Student: The target is the photosystem II reaction center Psb28 protein from Synechococcus sp.: MSKAAIQFFRGVNEPVVPDIRLTRSRDGRTGQATFRFEQPAAIAPETMGDITGMWMVDEEGEMVTREVNGKFVNGTASALEAVYSWKSEQDFERFMRFAQRYADANGLGYSQSQDSDQTEGADNQQA

The starting antibody Fv, numbered sequentially along each chain, is: VH: QVQLVQSGAEVKKPGSSVKVSCKASGGSFLLYNISWVRQAPGQGLEYLGYIKPVLDTARYNQKFKGRVTITADKSTSTAYMELSSLRSEDTAVYYCAREGFPFFDGYVFDYWGQGTMVTVSS VL: DVVMTQSPLSLPVTLGQPASISCRSSQSLVDSYGNNLLYWFQQRPGQSPRRLIYKASNRDSGVPDRFSGSGSGTDFTLKISRVEAEDVGVYYCMQALDYPFTFGQGTKLEIK

A model of the two together, with the target as the first chain:
């Protein structure tokens, strides 16, 4: 799978796009990203207990965090929060490459028309 | 405090090239993209293109048909815009502007450089 | 390219009076998430542009509350409830829905 995606179940892309907040150390070398998914597809009652992590998948491979927690309103799961921590500038750069690719794949940032390069790459000329 | 500091004014002859620099300070260069916008004397603003430093990818306004090259050097937190085959119509103030990372900031042109005057005359 | 049309192009205003600037796009600026990708910038004489409003109606930090943005789709308005001397300059709208990003012609605000 070459397009950047987030998965709570291996091989199943989560279609809900999260809010992401960054917290960085003063030197910028360490920090964490907090993901909040409102009503994600993964929150189905019968499978939510099977969530053991969040995978960030792109063309370079995958990153994983095990810090995934359900958020409940009136006893009903309404959101998932995940925390990904990096311990080095290299890990931060790898995370940022994923985040930018994920934003592009979901039309975040400039506009959906800025994903026209994806359309050209998807015309299967590389095959 | 984020600042974008551009290189100094340039006077060029038609047919030559100019390369304007934009050095970012006070923040992480990887957290934003750098766009270039120009303004001819007494005229409005015109978009040239951008670079995404973290992916080393650039996109250009097709109006310039390959005369514009935008690059970045992560080690110095500096973006560059090079405009070749200069014409008198390219006389303008050239600005760099950053976009915040899409998830955290308003992501279009929240900080601007001071501008670089490029004059093309024979 | 998306064409952005501002009116008026020249706006003389008496101090303390309201001002209103219109911006119209040749196509809807609503993205698939419901955001209006329309931005307002102020350029004071001799200075770089400064962002005032992002995504049609959100005021940037440090921008006085006398500035407000409104509108959706193709029609947008920047309002200044009470013009002050420091508001002199040129105001631009810009769309960021479709590449290349395009600006309106600018509206020059002057004090009578």
């Amino acid at each position: 799978m070459s397009k950047a995606a987030i998965q709570f179940f291996r091989g199943v892309n989560e279609p809900v796009v999260p809010d992401i907040r960054l917290t960085r150390s003063r030197d910028g070398r360490t920090g964490q990203a907090t993901f909040r998914f409102e009503q994600p597809a993964a929150i189905a009652p019968e499978t939510m207990g099977d969530i053991t992590g969040m995978w960030m998948v792109d063309e370079e491979g995958e990153m994983v965090t095990r810090e995934v927690n359900g958020k409940f309103v009136n006893g009903t799961a309404s959101a998932l929060e995940a925390v990904y921590s990096w311990k080095s500038e290299q890990d931060f750069e790898r995370f940022m490459r994923f985040a930018q690719r994920y934003a592009d794949a979901n039309g975040l940032g400039y506009s959906q028309s800025q994903d026209s390069d994806q359309t050209e790459g998807a015309d299967n000329q590389q095959a | 405090q984020v600042q974008l500091v551009q290189s100094g004014a340039e006077v060029k002859k038609p047919g030559s090239s100019v390369k304007v620099s934009c050095k970012a300070s006070g923040g992480s260069f990887l957290l934003y993209n750098i766009s270039w916008v120009r303004q001819a004397p007494g005229q409005g603003l015109e978009y040239l293109g951008y670079i995404k430093p973290v992916l080393d990818t650039a996109r250009y306004n097709q109006k310039f048909k390959g005369r514009v090259t935008i690059t970045a050097d992560k080690s110095t937190s500096t973006a560059y815009m090079e405009l070749s085959s200069l014409r008198s119509e390219d006389t303008a103030v050239y600005y760099c502007a950053r976009e915040g990372f899409p998830f955290f900031d308003g992501y279009v042109f929240d900080y601007w450089g001071q501008g670089t005057m490029v004059t093309v005359s024979s | 390219d998306v064409v952005m049309t501002q009116s008026p192009l020249s706006l003389p205003v008496t101090l303390g009076q309201p001002a209103s600037i219109s911006c119209r796009s040749s196509q809807s600026l609503v993205d698939s998430y419901g955001n209006n990708l329309l931005y307002w910038f102020q350029q004071r004489p001799g200075q770089s542009p400064r962002r005032l409003i992002y995504k049609a109606s959100n005021r940037d930090s440090g921008v006085p509350d006398r500035f407000s943005g409104s509108g959706s789709g193709t029609d947008f308005t920047l309002k200044i409830s009470r013009v002050e001397a420091e508001d002199v300059g040129v105001y631009y709208c810009m769309q960021a829905l479709d590449y290349p990003f395009t600006f309106g012609q600018g509206t020059k605000l002057e004090i009578k």

Tutor: Every structure here, and every gain or loss in binding, is computed rather than measured.

Student: Does heavy Ser28Asp with heavy Phe104Leu improve recognition of the target?

Tutor: Yes, predicted recognition improves. In CDR-H1, Asp28 turns serine's hydrogen bond to target Arg24 into a salt bridge and also lies against target Phe92. In CDR-H3, Phe104 rested on target Ile20 and Leu22, whereas leucine only grazes Ile20. The charge pair plausibly outweighs that loss, though the pose shifts and neither replacement is tested alone. This variant becomes the parent.

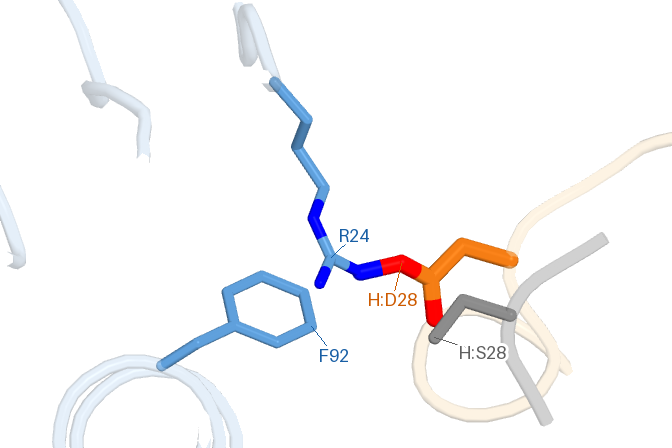
Heavy Ser28Asp beside target Arg24 and Phe92, with the old side chain gray, the new one orange and target residues blue. Here and below, any dashes link polar atoms that lie close in one sampled model; the text counts only contacts that most of the models share.

Student: True or false: relative to the parent, heavy Glu99Gln with light Tyr33Arg would favor binding.

Tutor: False; the pair is predicted to disfavor it. In CDR-H3, Gln99 still touches target Tyr110 but loses glutamate's hydrogen bond to its backbone. In CDR-L1, Tyr33 bonded to the backbone of target Asn106 and covered Leu108; arginine instead pairs with target Asp19. The pose shifts, breaking the salt bridge to target Arg24.

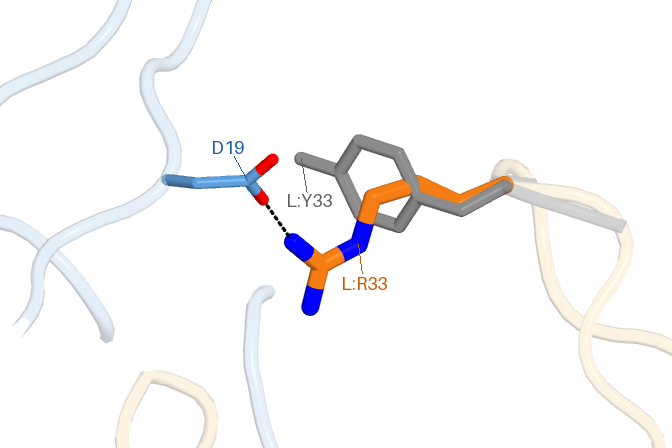
Light Tyr33Arg near target Asp19, with the old binder laid onto the new pose.

Student: What is your verdict on heavy Asp56Gly with heavy Tyr107Ser: help, hindrance or neither?

Tutor: A large predicted hindrance. Tyr107 in CDR-H3 lay against target Gly109 and bonded to its backbone, while the much smaller serine merely brushes target Tyr110 in a shifted pose. Position 56 in CDR-H2 has no steady contact either way, so suspicion falls on the serine, although glycine could also loosen its own loop.

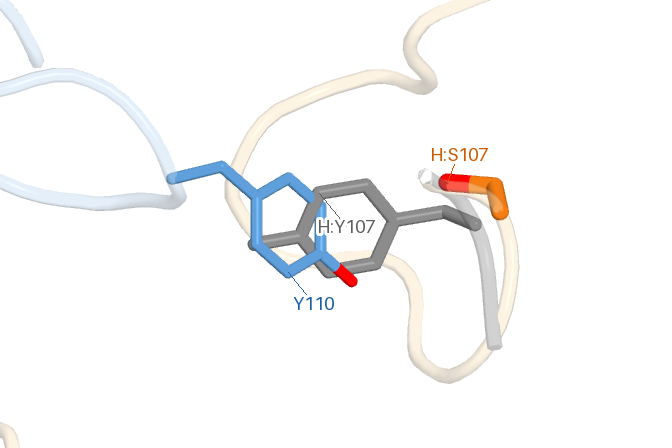
Heavy Tyr107Ser near target Tyr110, with the old binder overlaid on the new pose.

Student: Does heavy Asp56Gly improve recognition when paired with heavy Glu99Gln?

Tutor: No, modelled recognition worsens. Gly56 gains a backbone hydrogen bond with target Glu120, but Gln99 again loses the bond to the backbone of target Tyr110, and CDR-H1 contacts with target Phe92 slip away. Both Gln99 variants fare worse, suggesting that glutamate suits this spot better.

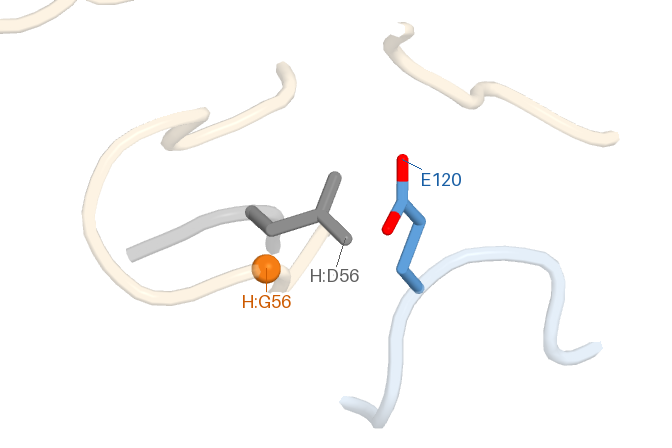
Heavy Asp56Gly beside target Glu120.

Student: True or false: heavy Leu55Gln with heavy Arg59Ser would favor binding.

Tutor: False; predicted binding is far worse. Both sit in CDR-H2. Leu55 lay along Arg97, Gln100 and Arg101 of the target's helix, whose side chains have carbon stems that can cushion a leucine. Arg59 made a salt bridge with target Asp115 and a hydrogen bond to Gln118. The variant cannot be placed reliably on the target, so its new contacts are unknown.

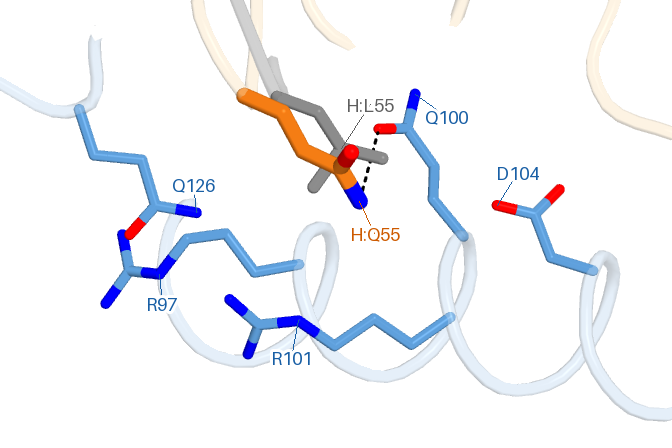
Heavy Leu55Gln with target Arg97, Gln100 and Arg101.

Student: Is heavy Lys52Gln with light Asp98Gln a help, a hindrance or neither?

Tutor: A severe hindrance, by prediction. Lys52 in CDR-H2 formed a salt bridge with target Asp104, and neutral glutamine offers that residue only a hydrogen bond. In CDR-L3, position 98 trades a bond to target Gln114 for contact with Ser113 as the pose shifts. Losing the charge pair is the likelier cost.

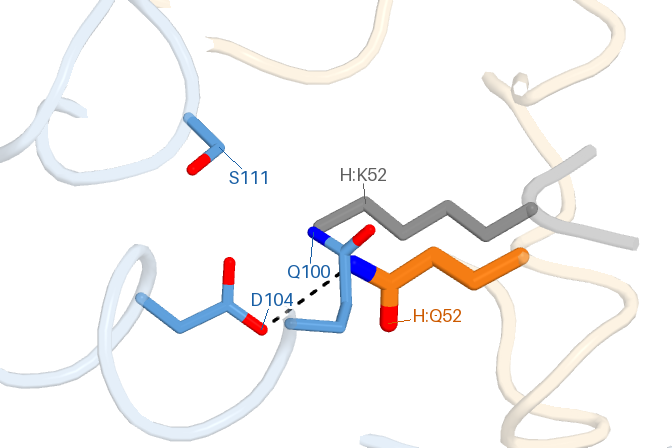
Heavy Lys52Gln with target Gln100, Asp104 and Ser111.

Student: Does heavy Arg59Lys with heavy Pro102Asp confer better recognition?

Tutor: No, computed recognition worsens greatly. Lys59 preserves arginine's salt bridge with target Asp115, though not its bond to Gln118. In CDR-H3, Pro102 sat against target Ala103, whereas aspartate leaves it and hardly reaches target Tyr110. A charged group probably suits that small nonpolar patch poorly, and proline's rigidity may also shape the loop.

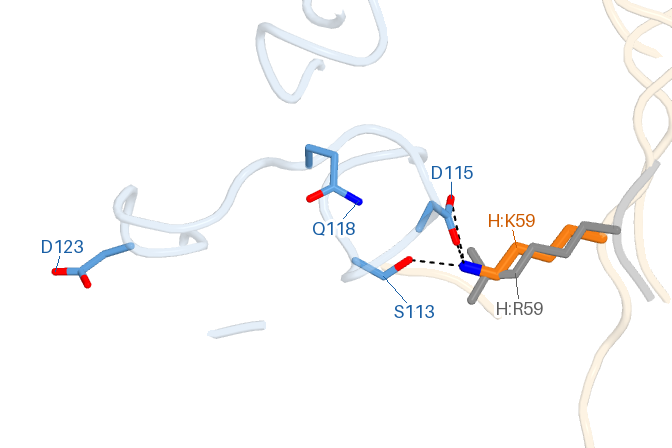
Heavy Arg59Lys with target Ser113, Asp115 and Gln118.

Student: True or false: heavy Lys52His with light Tyr99Lys would favor binding.

Tutor: False; it is expected to disfavor binding strongly. Histidine is shorter than lysine and mostly uncharged, so it is probably a poorer partner for target Asp104. Tyr99 in CDR-L3 only skimmed target Gln114 and Asp115. No trustworthy pose emerges to show what either new residue does.

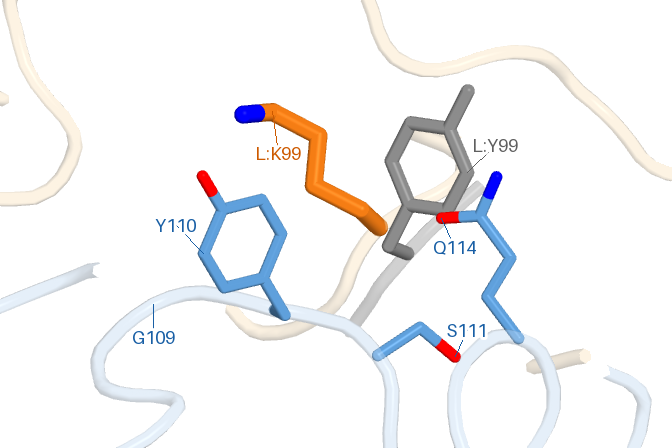
Light Tyr99Lys with target Gly109, Tyr110, Ser111 and Gln114, the old binder laid onto the new pose.

Student: How would you judge heavy Tyr107Ser with light Asp98Gln: help, hindrance or neither?

Tutor: A predicted hindrance. Ser107 gives up tyrosine's hold on target Gly109 and finds no steady partner. Light Gln98 rests against target Ser113, where aspartate bonded to Gln114. The pose shifts, and heavy Ser35 and Tyr50 lose contacts with target Tyr110, so the grip on this target loop appears to loosen.

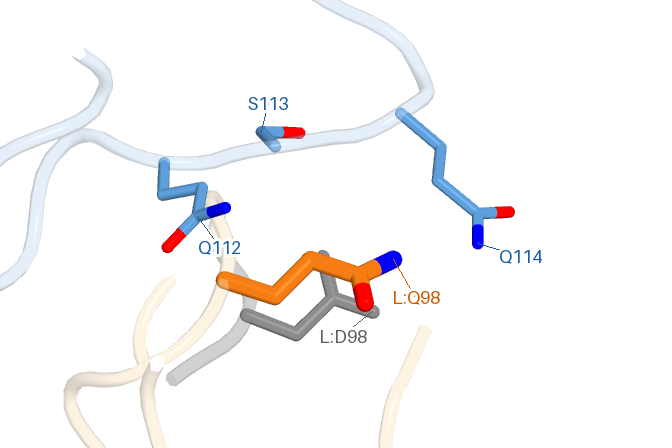
Light Asp98Gln with target Gln112, Ser113 and Gln114.

Student: Does combining heavy Lys52Gln and heavy Tyr107Ser improve recognition?

Tutor: No, predicted recognition is far worse. Their contacts with target Asp104 and Gly109 vanish, and the antibody adopts a different pose, with Gln52 bonding to the backbone of target Pro18 and Ile20, and Ser107 grazing target Arg21. New hydrogen bonds can simply reflect a displaced binder.

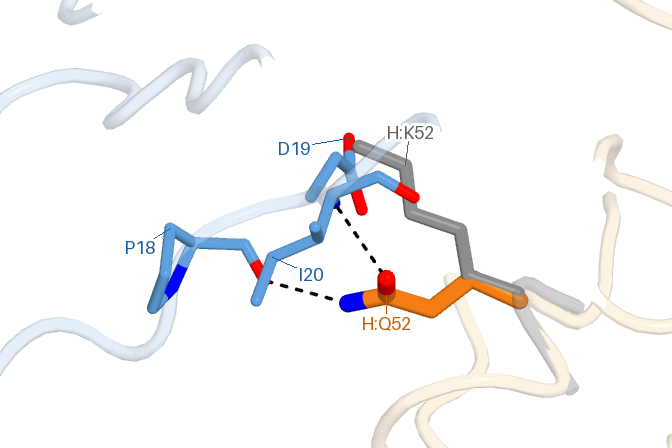
Heavy Lys52Gln with target Pro18, Asp19 and Ile20, the old binder overlaid on the new pose.

Student: True or false: light Asp98Gln with light Tyr99Leu would favor binding.

Tutor: True, though the predicted gain is slight. Where tyrosine made only glancing contact, Leu99 nestles against target Tyr110 and its backbone bonds to target Ser113. Gln98 again exchanges target Gln114 for Ser113. Leucine against an aromatic ring is a plausible benefit, but its share is not isolated. Both replacements pass into the new parent.

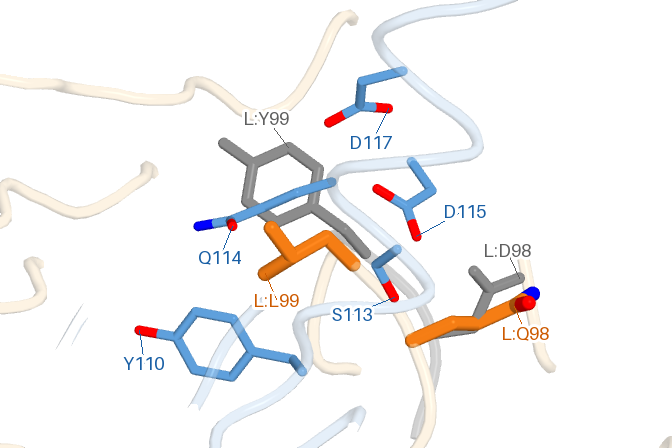
Light Tyr99Leu and Asp98Gln with target Tyr110, Ser113, Gln114 and Asp115.

Student: What about heavy Asn33Gln with heavy Leu104Ile: help, hindrance or neither?

Tutor: A hindrance, as modelled. In this parent, Asn33 of CDR-H1 bonds to target Gln100; the longer glutamine bonds to target Tyr110 instead. Leu104 leans on target Arg21, while isoleucine, branching closer to the backbone, keeps no steady contact. Even conservative replacements alter reach and shape.

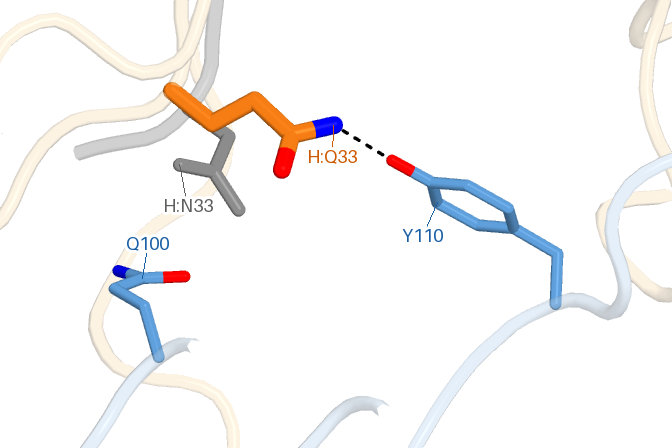
Heavy Asn33Gln with target Gln100 and Tyr110.

Student: Does heavy Lys52Glu with heavy Tyr107Ser give improved recognition?

Tutor: No, computed recognition falls sharply. Glu52 retains a hydrogen bond to target Gln100 but puts a negative charge beside target Asp104, presumably turning attraction into repulsion. Ser107 again loses target Gly109. Every variant lacking heavy Lys52 fares far worse, although each carries another replacement too.

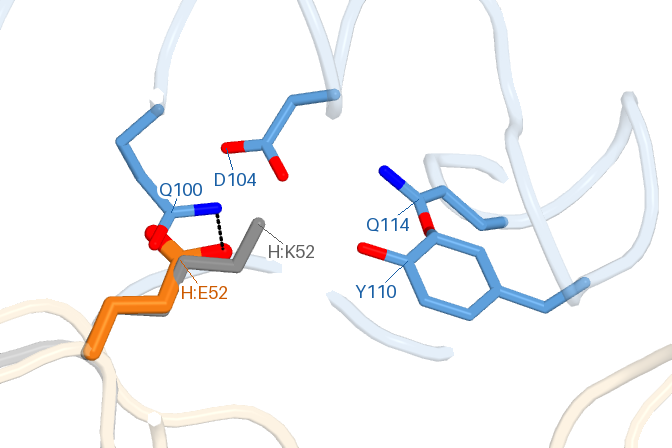
Heavy Lys52Glu with target Gln100, Asp104, Tyr110 and Gln114.

Student: True or false: heavy Asp28Tyr with heavy Phe103Val would favor binding.

Tutor: False; the predicted loss is large. Phe103 in CDR-H3 filled a mostly hydrophobic site made of target Val17, Ile20, Ala99, Tyr102, Ala103 and Leu108, which valine is probably too small to span. Tyr28 forfeits the salt bridge to target Arg24. The antibody docks differently, with Val103 against target Arg21 and Gln112, and Tyr28 along the target's helix, bonded to Glu93.

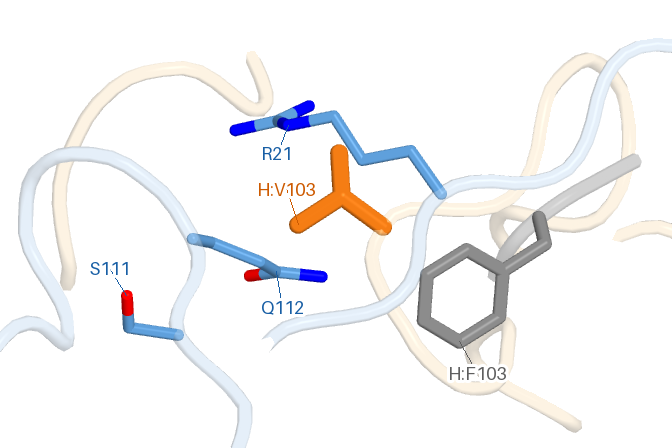
Heavy Phe103Val with target Arg21, Ser111 and Gln112, the old binder laid onto the new pose.

Student: What is your verdict on heavy Tyr50Leu with heavy Leu104Tyr?

Tutor: A predicted help. Tyr104 keeps leucine's contact with target Arg21 and adds a hydrogen bond to the backbone of Leu22 in the same strand. In CDR-H2, Tyr50 pressed against target Tyr110, which leucine scarcely reaches. Tyrosine's blend of broad surface and hydrogen bonding may suit the strand, but the smaller Leu50 could also let its neighbors settle, since light Leu97 gains a backbone bond with target Ser111. This variant is now the parent.

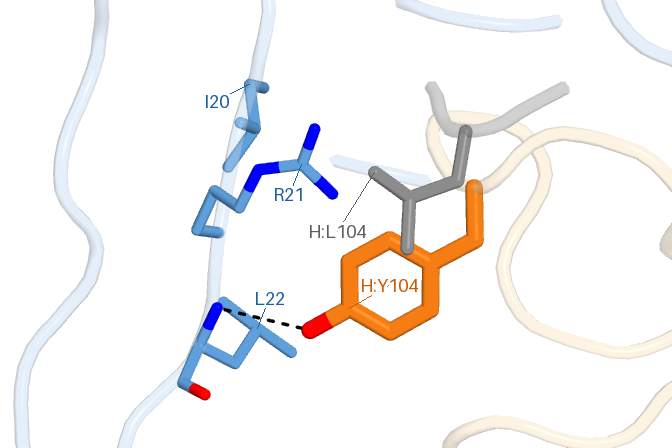
Heavy Leu104Tyr with target Ile20, Arg21 and Leu22.

Student: Does heavy Tyr107Leu with light Ser32Gln improve recognition?

Tutor: No; predicted recognition is about the same, so the parent stays. Leu107 loses tyrosine's contact with target Gly109 and its bond to the backbone of Leu108. In CDR-L1, Gln32 reaches the backbone of target Asn106, where serine had no steady partner. That bond may compensate, or leucine's bulk may support CDR-H3 in a way serine cannot.

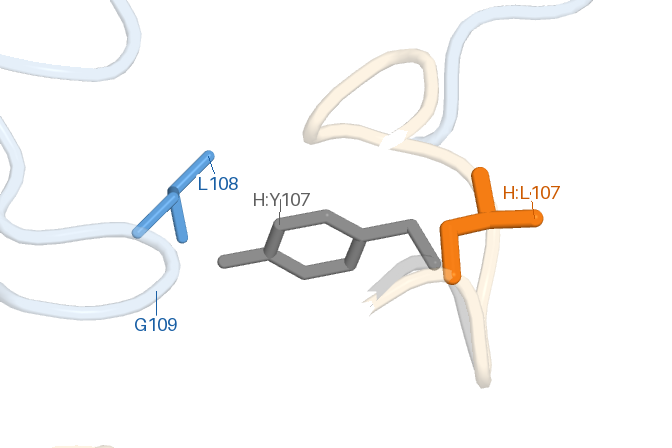
Heavy Tyr107Leu with target Leu108 and Gly109.

Student: True or false: heavy Tyr107Ser with light Leu99Thr would favor binding.

Tutor: False; it is predicted to disfavor binding. Ser107 loses target Leu108 and Gly109. Light Thr99 keeps leucine's contact with target Tyr110, drops Gln114 and adds hydrogen bonds to the backbone of Ser111 and Ser113. However, the pose shifts, and light Tyr33 and Leu97 lose their own bonds to the target's backbone.

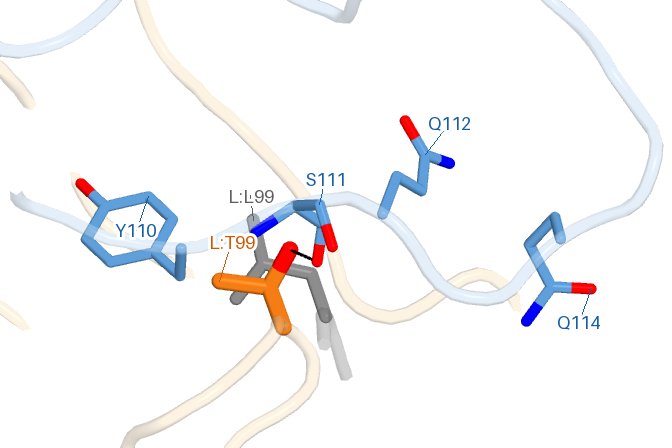
Light Leu99Thr with target Tyr110, Ser111, Gln112 and Gln114.

Student: Which variant ranks highest overall?

Tutor: The current parent, which differs from the start by heavy Ser28Asp, Tyr50Leu and Phe104Tyr, and light Asp98Gln and Tyr99Leu. Its predicted binding is far better than the start's, and its interface is modelled with confidence.

Its sequence is: VH: QVQLVQSGAEVKKPGSSVKVSCKASGGDFLLYNISWVRQAPGQGLEYLGLIKPVLDTARYNQKFKGRVTITADKSTSTAYMELSSLRSEDTAVYYCAREGFPFYDGYVFDYWGQGTMVTVSS VL: DVVMTQSPLSLPVTLGQPASISCRSSQSLVDSYGNNLLYWFQQRPGQSPRRLIYKASNRDSGVPDRFSGSGSGTDFTLKISRVEAEDVGVYYCMQALQLPFTFGQGTKLEIK

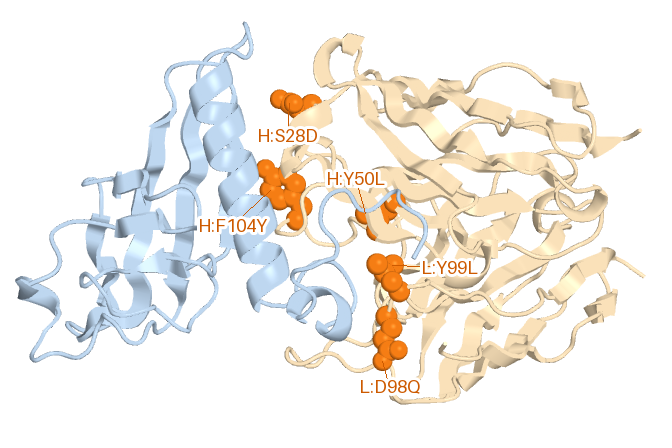
The whole final complex, target pale blue and binder pale orange, with side chains that differ from the start as orange spheres.

Student: What does this target want from a binder?

Tutor: The predictions favor a hydrophobic center. Heavy Phe101, Pro102 and Phe103 cover the patch around target Ile20, Ala103 and Leu108, while heavy Leu30, Leu31, Val54 and Leu55 line the helix. Matching charges flank them: an acid at heavy 28 for target Arg24, and lysine at heavy 52 for target Asp104.

They also favor tyrosines that reach the target's backbone, at heavy 104, heavy 107 and light 33, and nonpolar light Leu99 and Phe101 against target Tyr110. Leucine is tolerated at heavy 107, at least alongside light Gln32.

In the heavy chain, they argue against removing or reversing the charge at 52, serine at 107, glutamine at 99, shrinking Phe103, and polar residues at 55 or 102. Since replacements come in pairs, each preference is an inference, firmest where it recurs. Extra contacts toward the target's C-terminal end are not expected to make up for losing these anchors.